A tryptophan on a strand of the mycobacterial lipoprotein LpqH stood out in the site examined here, among small, aliphatic and basic side chains. The binder was a 113-residue nanobody. All structures and outcomes below were computed, not measured, and real binding may differ.

Target sequence: MQRRYSTALLFLLLGTAGCSSGPPALRLPNGALPSGTAQVTVNGNDAGQIHDVECESIGKGLTRINIGRAGARTTVLVGSGGPKGVAFNDVQGFTGSYWQDLQGDARLAMVDQTFSLTGTAPGFNAEQPYNRTVNDFTVKVAC

Starting binder: QVQLQESGGGLVQPGGSLRLSCAASGTLSDDDFLGWYRQAPGKERELVASIIGGVATNYAESVEGRFTISRDNVKNTLYLQMNSLKPEDTAMYYCRDMQDTSWGQGTQVTVSS

A model of the two together, with the target as the first chain:
Amino acid sequence: MQRRYSTALLFLLLGTAGCSSGPPALRLPNGALPSGTAQVTVNGNDAGQIHDVECESIGKGLTRINIGRAGARTTVLVGSGGPKGVAFNDVQGFTGSYWQDLQGDARLAMVDQTFSLTGTAPGFNAEQPYNRTVNDFTVKVAC
Amino acid sequence: QVQLQESGGGLVQPGGSLRLSCAASGTLSDDDFLGWYRQAPGKERELVASIIGGVATNYAESVEGRFTISRDNVKNTLYLQMNSLKPEDTAMYYCRDMQDTSWGQGTQVTVSS
Repeated sequence: MQRRYSTALLFLLLGTAGCSSGPPALRLPNGALPSGTAQVTVNGNDAGQIHDVECESIGKGLTRINIGRAGARTTVLVGSGGPKGVAFNDVQGFTGSYWQDLQGDARLAMVDQTFSLTGTAPGFNAEQPYNRTVNDFTVKVAC
Repeated sequence: QVQLQESGGGLVQPGGSLRLSCAASGTLSDDDFLGWYRQAPGKERELVASIIGGVATNYAESVEGRFTISRDNVKNTLYLQMNSLKPEDTAMYYCRDMQDTSWGQGTQVTVSS
């Protein structure tokens, strides 16, 4: 009668959970915003940090971005060719718009996930609605 | 694809009024970038009035205080109310969504004494 002894040395490999992947990046790149935030400046007047941000892909490579609430709304339309439109509705009292190839000017830069738009928009201020102005703007937004 | 069709043009005396209509074949979004354009003979097409984000209106300097853009979301129609018309307002008028790549037939406005 032959008896075979199999001594299985079970090495319990204590898996070191030494995953070196740290928490998500604790610090954004310079000029980047946290997701779901925006900063809007019109003629040097900062509208403050804004947390009401809605981003929507509308087809044809276009993204629509709504910033703020009905009382002080900024709307952005961007595509692969850059900014197509920026509209300000009573933002720091300013109502006006940039329209690609028609009025105003705008440039788009990306920093990480942040859209950074700078340019000029013809319009008016609420206190003097018949007095036309052209205001400089900066719109930064991270979806 | 939403199609836009202009109507309401005509012949009017200086100081008169017209209301142009732009009927959409489908639902207009409140976030649409909509505008009225005009082209006078021998000139480039220009933006006359725009409505963006449902409420943000803007006007060319030459029509400020005389023209009013508006929309009716029930009828899916964009309007241009033109008051105090001048001979310089004589042009073919077009409505357009900024996302579109084509133009409609337009509606002629003629202002002459």

Numbering runs sequentially along each chain, not by an antibody scheme. Every substitution was made in the binder, and each trial was built on and compared with the parent, the best design up to that point.

## Trial 1: Positions 35, 50 and 52

Gly35 to Asn, Ser50 to Ile and Ile52 to Glu changed residues around target Trp99. Gly35 had grazed it, Ser50 had rested on it, and Ile52 had covered both it and target Ala87. Modified in this way, the binder fell in predicted affinity. No reliable pose emerged, perhaps because bulk and charge were added beside the indole ring.

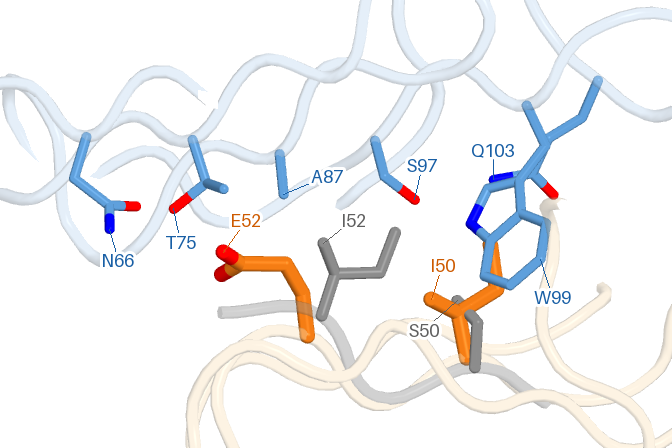
Ile52 to Glu and Ser50 to Ile are overlaid on the parent's pose, with old side chains gray, new ones orange and target residues, including Ala87 and Trp99, blue. Each close-up shows one of several predicted models, with close polar atoms joined by dashes; the text goes by what most predictions agree on, which may be fewer bonds.

## Trial 2: Position 50

Ser50 to Tyr alone enlarged a residue lying against target Trp99. Predicted affinity declined from that of the parent. The binder could not be placed with confidence, suggesting little room for a ring here.

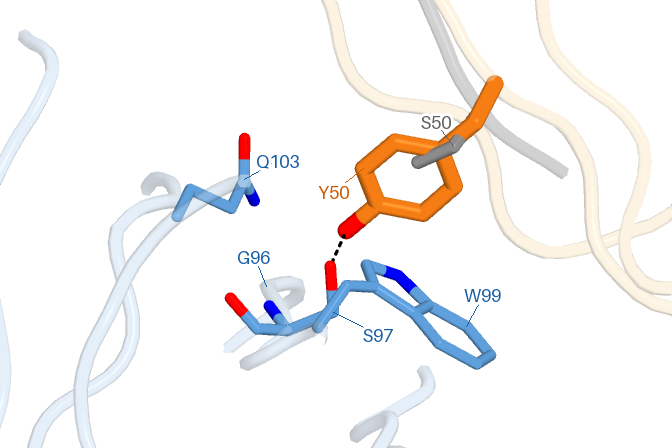
Ser50 to Tyr is shown with target Ser97, Trp99 and Gln103.

## Trial 3: Positions 33, 52 and 98

Phe33 to Ser, Ile52 to Asp and Met98 to Trp came together. Each old residue had touched target Trp99, with Phe33 also reaching the target's Thr75, Leu77 and Gly85, Ile52 its Ala87, and Met98 its Lys84. With these substitutions, the binder was expected to bind less tightly. Its pose was uncertain, plausibly because serine and aspartate left nonpolar surface uncovered.

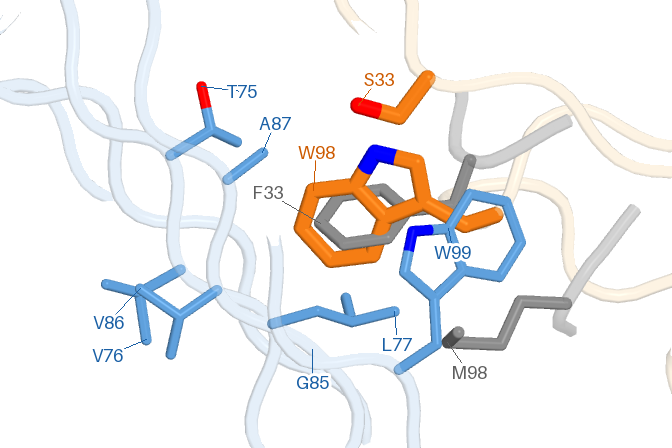
Met98 to Trp and Phe33 to Ser appear with target Thr75, Leu77 and Trp99.

## Trial 4: Position 55

Val55 to Gln replaced a CDR2 side chain that leaned on target Asn89. The variant's predicted affinity was roughly maintained, and the parent was kept. Gln55 only brushed target Asn89 and Thr95, and binder Ala56 lost its contact with Asn89, so the original packing there probably contributed little.

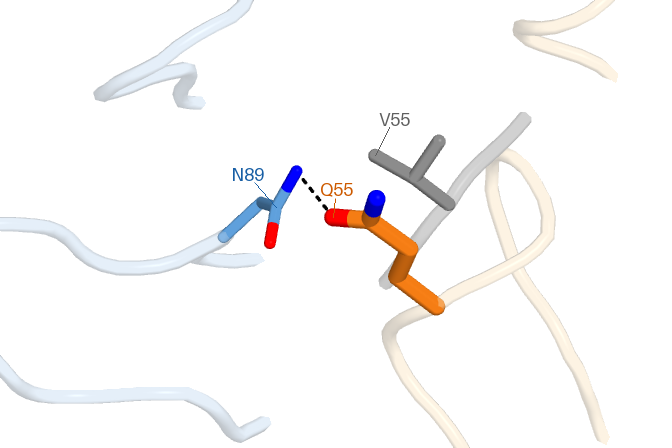
Val55 to Gln is shown beside target Asn89.

## Trial 5: Positions 33 and 34

Phe33 to Arg and Leu34 to Glu put charges into CDR1. Phe33 had lain against target Leu77 and Trp99, while Leu34 scarcely reached the tryptophan. The prediction was that the pair weakened binding. No dependable complex resulted, possibly reflecting the cost of burying charge on a largely nonpolar patch.

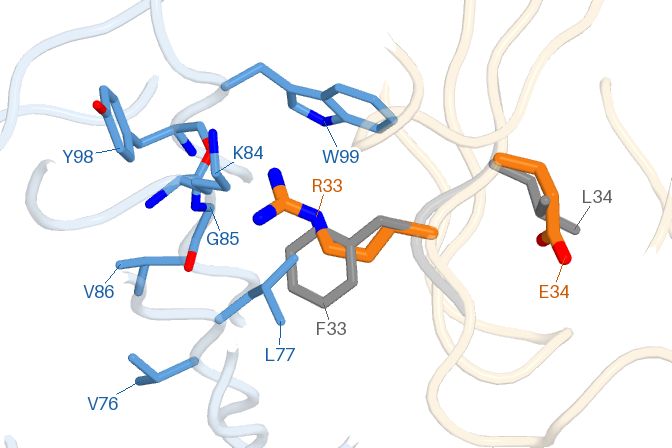
Phe33 to Arg and Leu34 to Glu are overlaid on the parent's pose near target Leu77, Lys84 and Trp99.

## Trial 6: Positions 31, 33 and 55

Asp31 to Glu accompanied Phe33 to Asp and Val55 to Lys. Asp31 had touched target Arg64 and hydrogen-bonded to target Asn66, Phe33 had covered the patch beside target Trp99, and Val55 had met target Asn89. Relative to the parent, the modelled interaction became weaker. The pose was unresolved, and losing the phenyl ring was a likely cause, though not an isolated one.

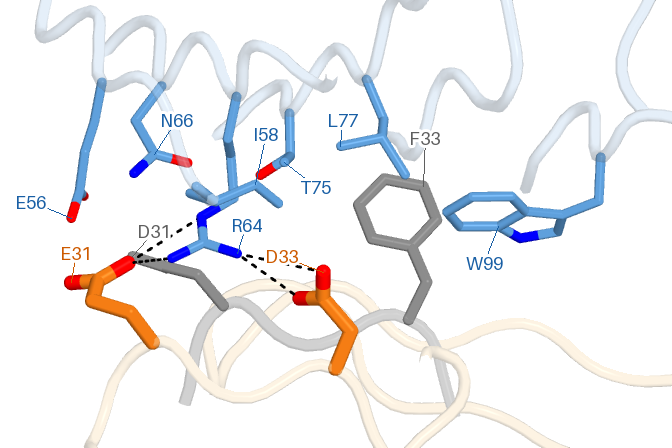
Phe33 to Asp and Asp31 to Glu appear with target Arg64, Asn66 and Trp99.

## Trial 7: Positions 32, 35 and 99

Asp32 to Tyr, Gly35 to Ser and Gln99 to Lys spanned CDR1 and CDR3. Asp32 had formed a salt bridge with target Arg64, Gly35 had skimmed target Trp99, and binder Gln99 had touched target Leu62. Through these substitutions, computed affinity fell. No trustworthy contacts emerged, but removing the arginine's acidic partner may have contributed.

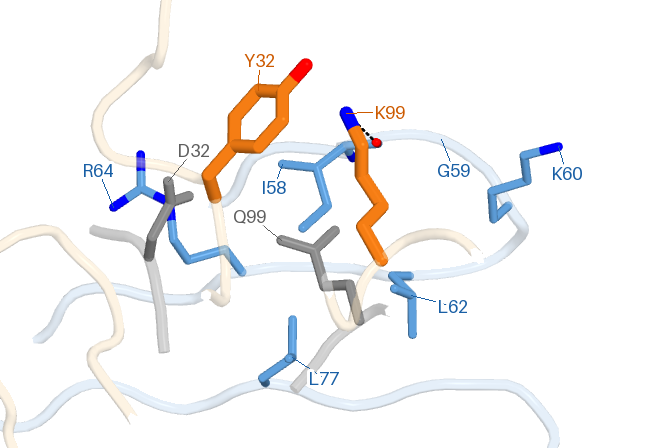
Gln99 to Lys and Asp32 to Tyr are shown with target Ile58, Leu62 and Arg64.

## Trial 8: Positions 31 and 53

Asp31 to Leu was paired with Gly53 to Leu. Asp31 had engaged target Arg64 and Asn66, whereas Gly53 had no consistent partner. Predicted affinity registered a decline from the parent. The binder found no convincing placement, perhaps because leucine could not replace the aspartate's hydrogen bond or the glycine's backbone freedom.

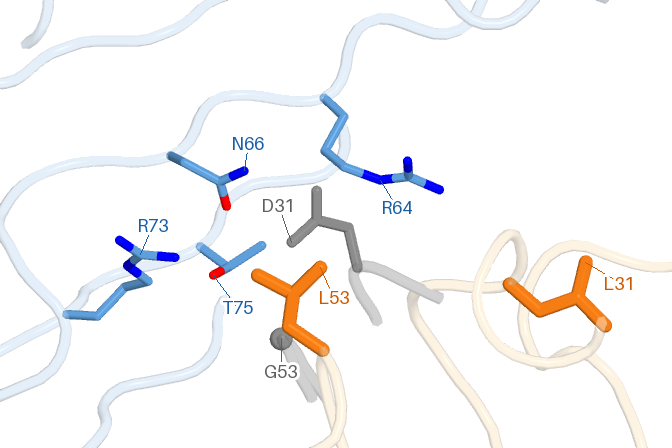
Asp31 to Leu and Gly53 to Leu are overlaid on the parent's pose near target Arg64, Asn66 and Arg73.

## Trial 9: Positions 33 and 34

Phe33 to Met and Leu34 to Phe kept both positions hydrophobic. The first had pressed against target Leu77 and Trp99, and the second had been marginal to the interface. With this pair, the binder was expected to bind less tightly. Its pose was unreliable, hinting that shape mattered as well as hydrophobicity.

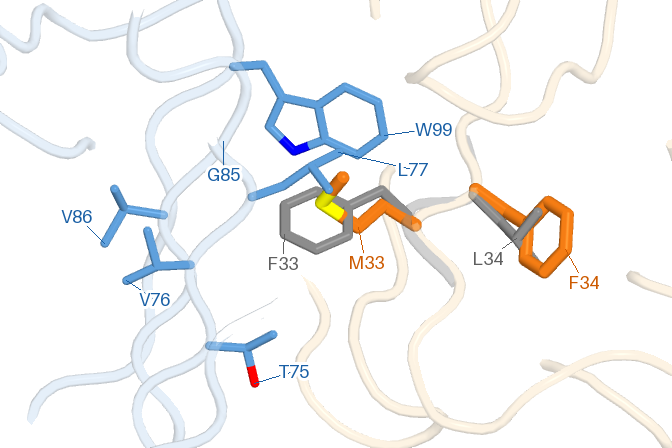
Phe33 to Met and Leu34 to Phe are overlaid on the parent's pose near target Thr75, Leu77 and Trp99.

## Trial 10: Positions 55 and 58

Val55 to Gly and Asn58 to Ala trimmed CDR2. Val55 had touched target Asn89, and Asn58 had hydrogen-bonded to the backbone of target Pro122. The variant's predicted affinity increased, and it became the parent.

Gly55 made no lasting contact, while Ala58 settled against target Leu102 and Gln103. Binder Met98 gained target Leu77, and binder Thr101 hydrogen-bonded to target Lys60, although binder Asp31, Tyr37 and Ala56 lost packing. Smaller side chains may have allowed better seating, but neither substitution could be credited alone.

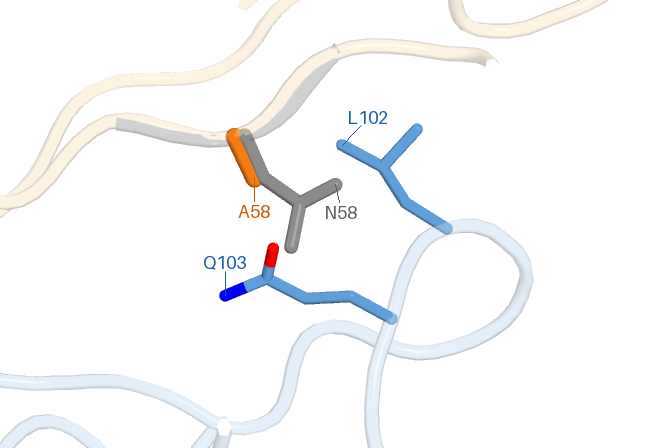
Asn58 to Ala is shown near target Leu102 and Gln103, with the old binder laid onto the new pose.

## Trial 11: Position 33

Phe33 to Tyr added a hydroxyl to the ring nestled among target Thr75, Leu77, Gly85 and Trp99. The prediction was that this greatly weakened binding. No credible pose remained, suggesting that the pocket lacked either space or a hydrogen-bonding partner for the hydroxyl.

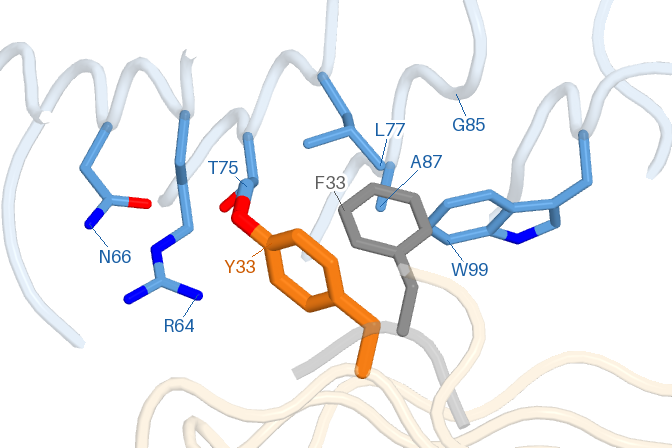
Phe33 to Tyr appears with target Thr75, Leu77, Gly85 and Trp99.

## Trial 12: Positions 33, 52 and 54

Phe33 to Tyr was combined with Ile52 to Thr and Gly54 to Leu. Phe33 and Ile52 had both contacted target Trp99, and Gly54 had just reached target Asn89. Relative to the parent, the computed interaction was far weaker. The pose was undetermined, and since the tyrosine alone had done likewise, the other substitutions could not be judged.

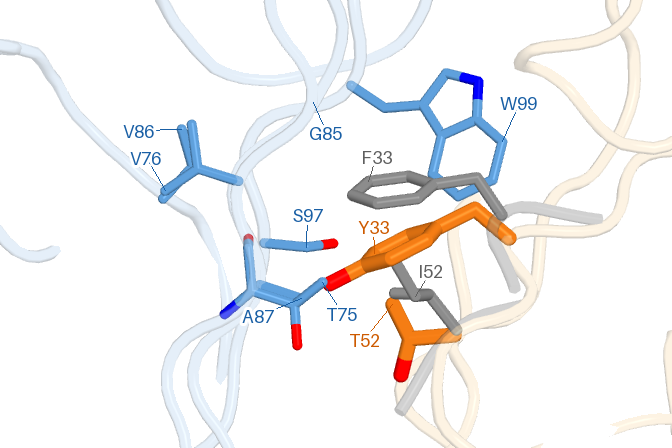
Phe33 to Tyr and Ile52 to Thr are overlaid on the parent's pose near target Thr75, Ala87 and Trp99.

## Trial 13: Position 56

Ala56 to Val enlarged a residue that had only grazed target Thr95 and Gly96. Through this substitution, predicted affinity rose, and the valine was carried forward. Val56 packed against target Ala87 and Asn89, probably filling space that alanine left open. That apparently outweighed the loss of hydrogen bonds from binder Gln99 to target Arg64 and from binder Thr101 to target Lys60.

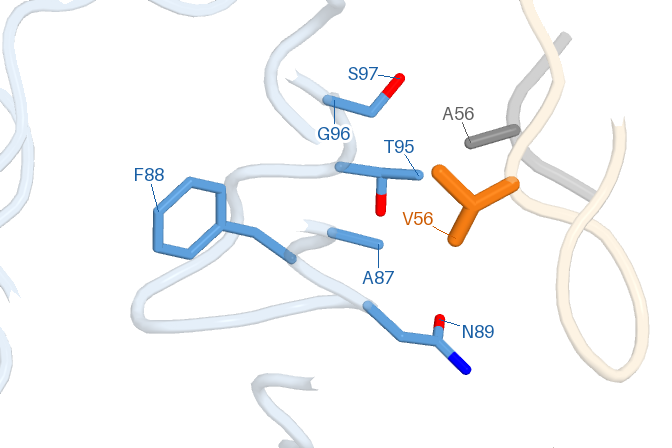
Ala56 to Val is shown with target Ala87, Asn89 and Thr95.

## Trial 14: Positions 34, 56 and 98

Leu34 to Ile, Val56 to Gly and Met98 to Leu were made together. Leu34 had brushed target Trp99, Val56 had covered target Ala87 and Asn89, and Met98 had contacted target Leu77, Lys84 and Trp99. Modelled affinity showed a decline from the parent.

Ile34 and Leu98 kept the same partners, but Gly56 only skimmed target Thr95. Among other changes, binder Phe33 left target Leu77, and binder Glu64 lost a salt bridge to target Arg132. Removing the valine seemed the likeliest cause, given trial 13.

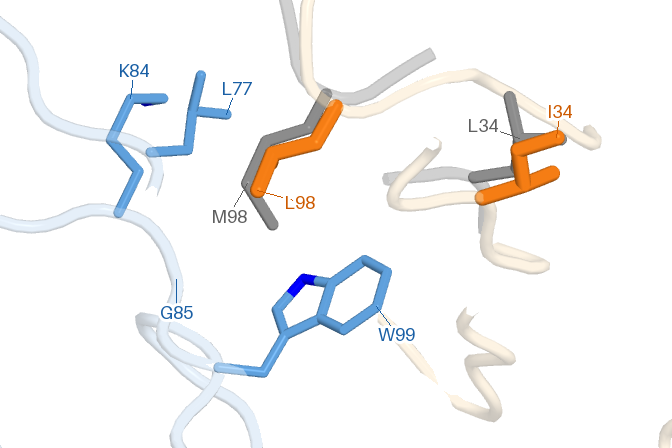
Met98 to Leu and Leu34 to Ile appear with target Leu77, Lys84 and Trp99.

## Trial 15: Positions 34, 51 and 59

Leu34 to Trp, Ile51 to Val and Tyr59 to His altered residues in glancing contact, the first two with target Trp99 and the third with target Leu102 and Gln103. With these, the binder was expected to bind less tightly.

Trp34 had no steady partner, and the other two remained marginal. Binder Ala58 gained target Trp99, but binder Asp31 lost packing against target Asn66 and binder Glu64 its salt bridge to target Arg132. Contacts at the substituted positions did not explain the result.

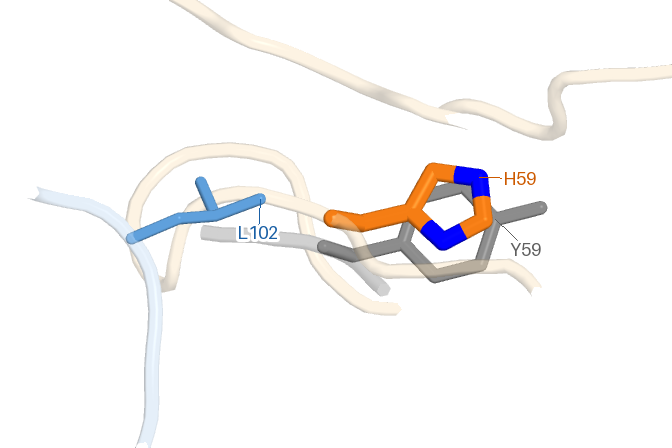
Tyr59 to His is shown beside target Leu102.

## Trial 16: Positions 32, 33 and 58

Asp32 to Asn, Phe33 to Met and Ala58 to Val changed, respectively, the salt-bridge partner of target Arg64, the ring beside target Trp99 and a contact with target Gln103. The variant's predicted affinity decreased sharply. It could not be positioned reliably, plausibly because the charge pair and the aromatic fit were lost together.

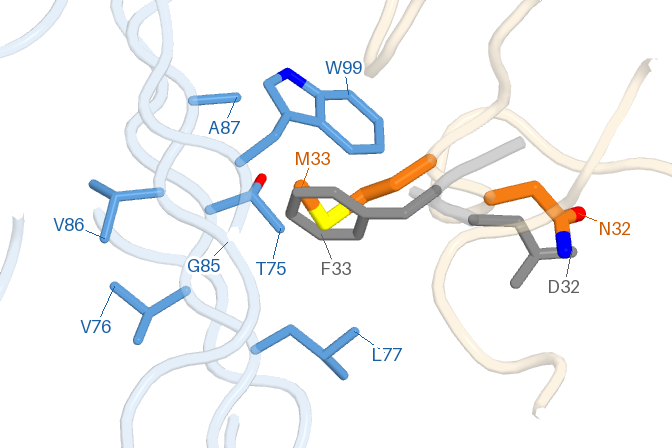
Phe33 to Met and Asp32 to Asn appear with target Thr75, Leu77 and Trp99.

## Trial 17: Positions 58, 98 and 99

Ala58 to Phe came with Met98 to Leu and Gln99 to Arg. Binder Ala58 had touched target Gln103, Met98 had met target Leu77, Lys84 and Trp99, and binder Gln99 had rested on target Ile58. The prediction was that the set greatly strengthened binding, and it became the parent.

The pose shifted. Phe58 lay against target Gly123, Phe124 and Arg132, while Leu98 retained only target Trp99. Arg99 stretched over target Ile58 and Leu62, despite approaching the like charge of target Arg64. Binder Phe33 gained target Val86 and Ala87, and binder Tyr37 regained target Leu102, though binder Asp31, Leu47 and Ile52 lost some packing. The new aromatic contact offered a plausible explanation, but no variant isolated it.

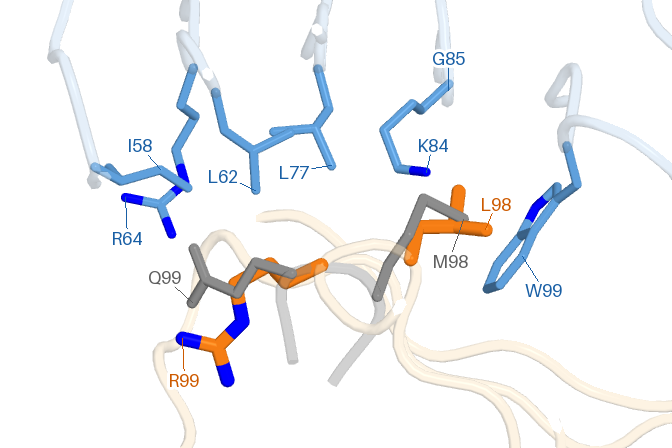
Met98 to Leu and Gln99 to Arg are shown with target Ile58, Leu62, Arg64 and Trp99.

## Trial 18: Positions 50 and 54

Ser50 to Tyr was paired with Gly54 to Glu. Ser50 had still rested on target Trp99, while Gly54 had no stable contact. Relative to the parent, the predicted interaction was far weaker, and the parent stayed. No clear pose formed, consistent with crowding at position 50 as in trial 2, although the glutamate may have contributed.

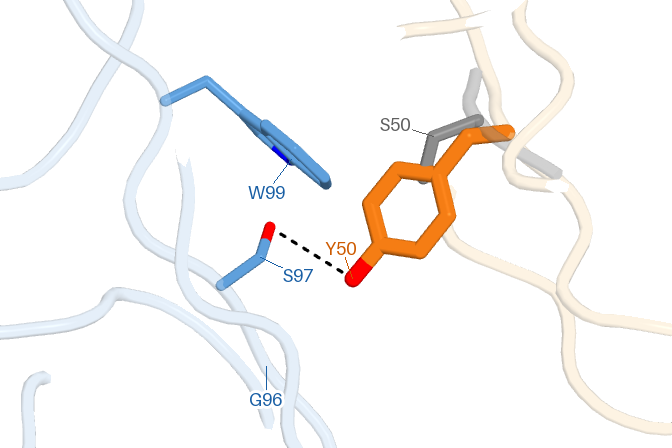
Ser50 to Tyr appears with target Gly96, Ser97 and Trp99.

## The resulting design

The best design came from trial 17 and was predicted to bind far better than the start, with a confidently modelled interface. It carried Val55 to Gly, Ala56 to Val, Asn58 to Phe, Met98 to Leu and Gln99 to Arg.

Final binder: QVQLQESGGGLVQPGGSLRLSCAASGTLSDDDFLGWYRQAPGKERELVASIIGGGVTFYAESVEGRFTISRDNVKNTLYLQMNSLKPEDTAMYYCRDLRDTSWGQGTQVTVSS

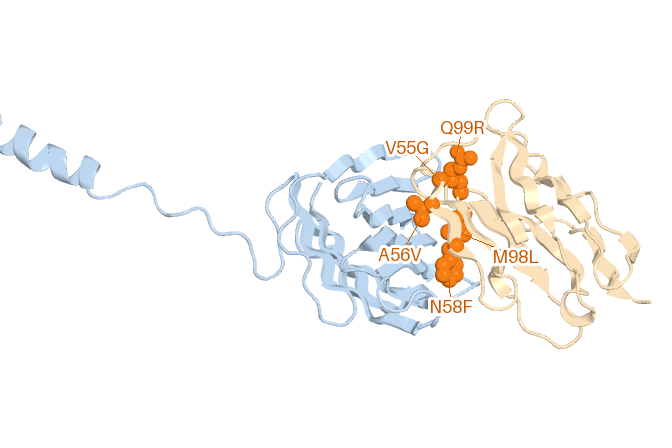
The final complex shows the target in pale blue and the binder in pale orange, with side chains that differ from the start as orange spheres.

The predictions favored a close, mostly nonpolar fit around target Trp99: phenylalanine at binder position 33, a small residue at 50, and aliphatic side chains at 52 and 98. Framework Tyr37, Arg45, Leu47 and Trp103 extended that surface over target Leu102 and Gln103. At the rim, the favored design paired binder Asp31, Asp32 and Glu64 with target Arg73, Arg64 and Arg132, respectively, though none was tested alone.

Every predicted gain involved binder positions 55, 56 or 58. Valine at 56, near target Asn89, was the only isolated improvement. Glycine at 55 and an aromatic ring at 58, facing target Phe124 and Arg132, were favored within combinations, as were binder Leu98 and Arg99.

The predictions argued most clearly against replacing binder Phe33, even with tyrosine, and against bulk at 50. On the weaker evidence of combined substitutions, they also disfavored polar residues at 52, changes at 34, and removal of the CDR1 aspartates facing the target's arginines.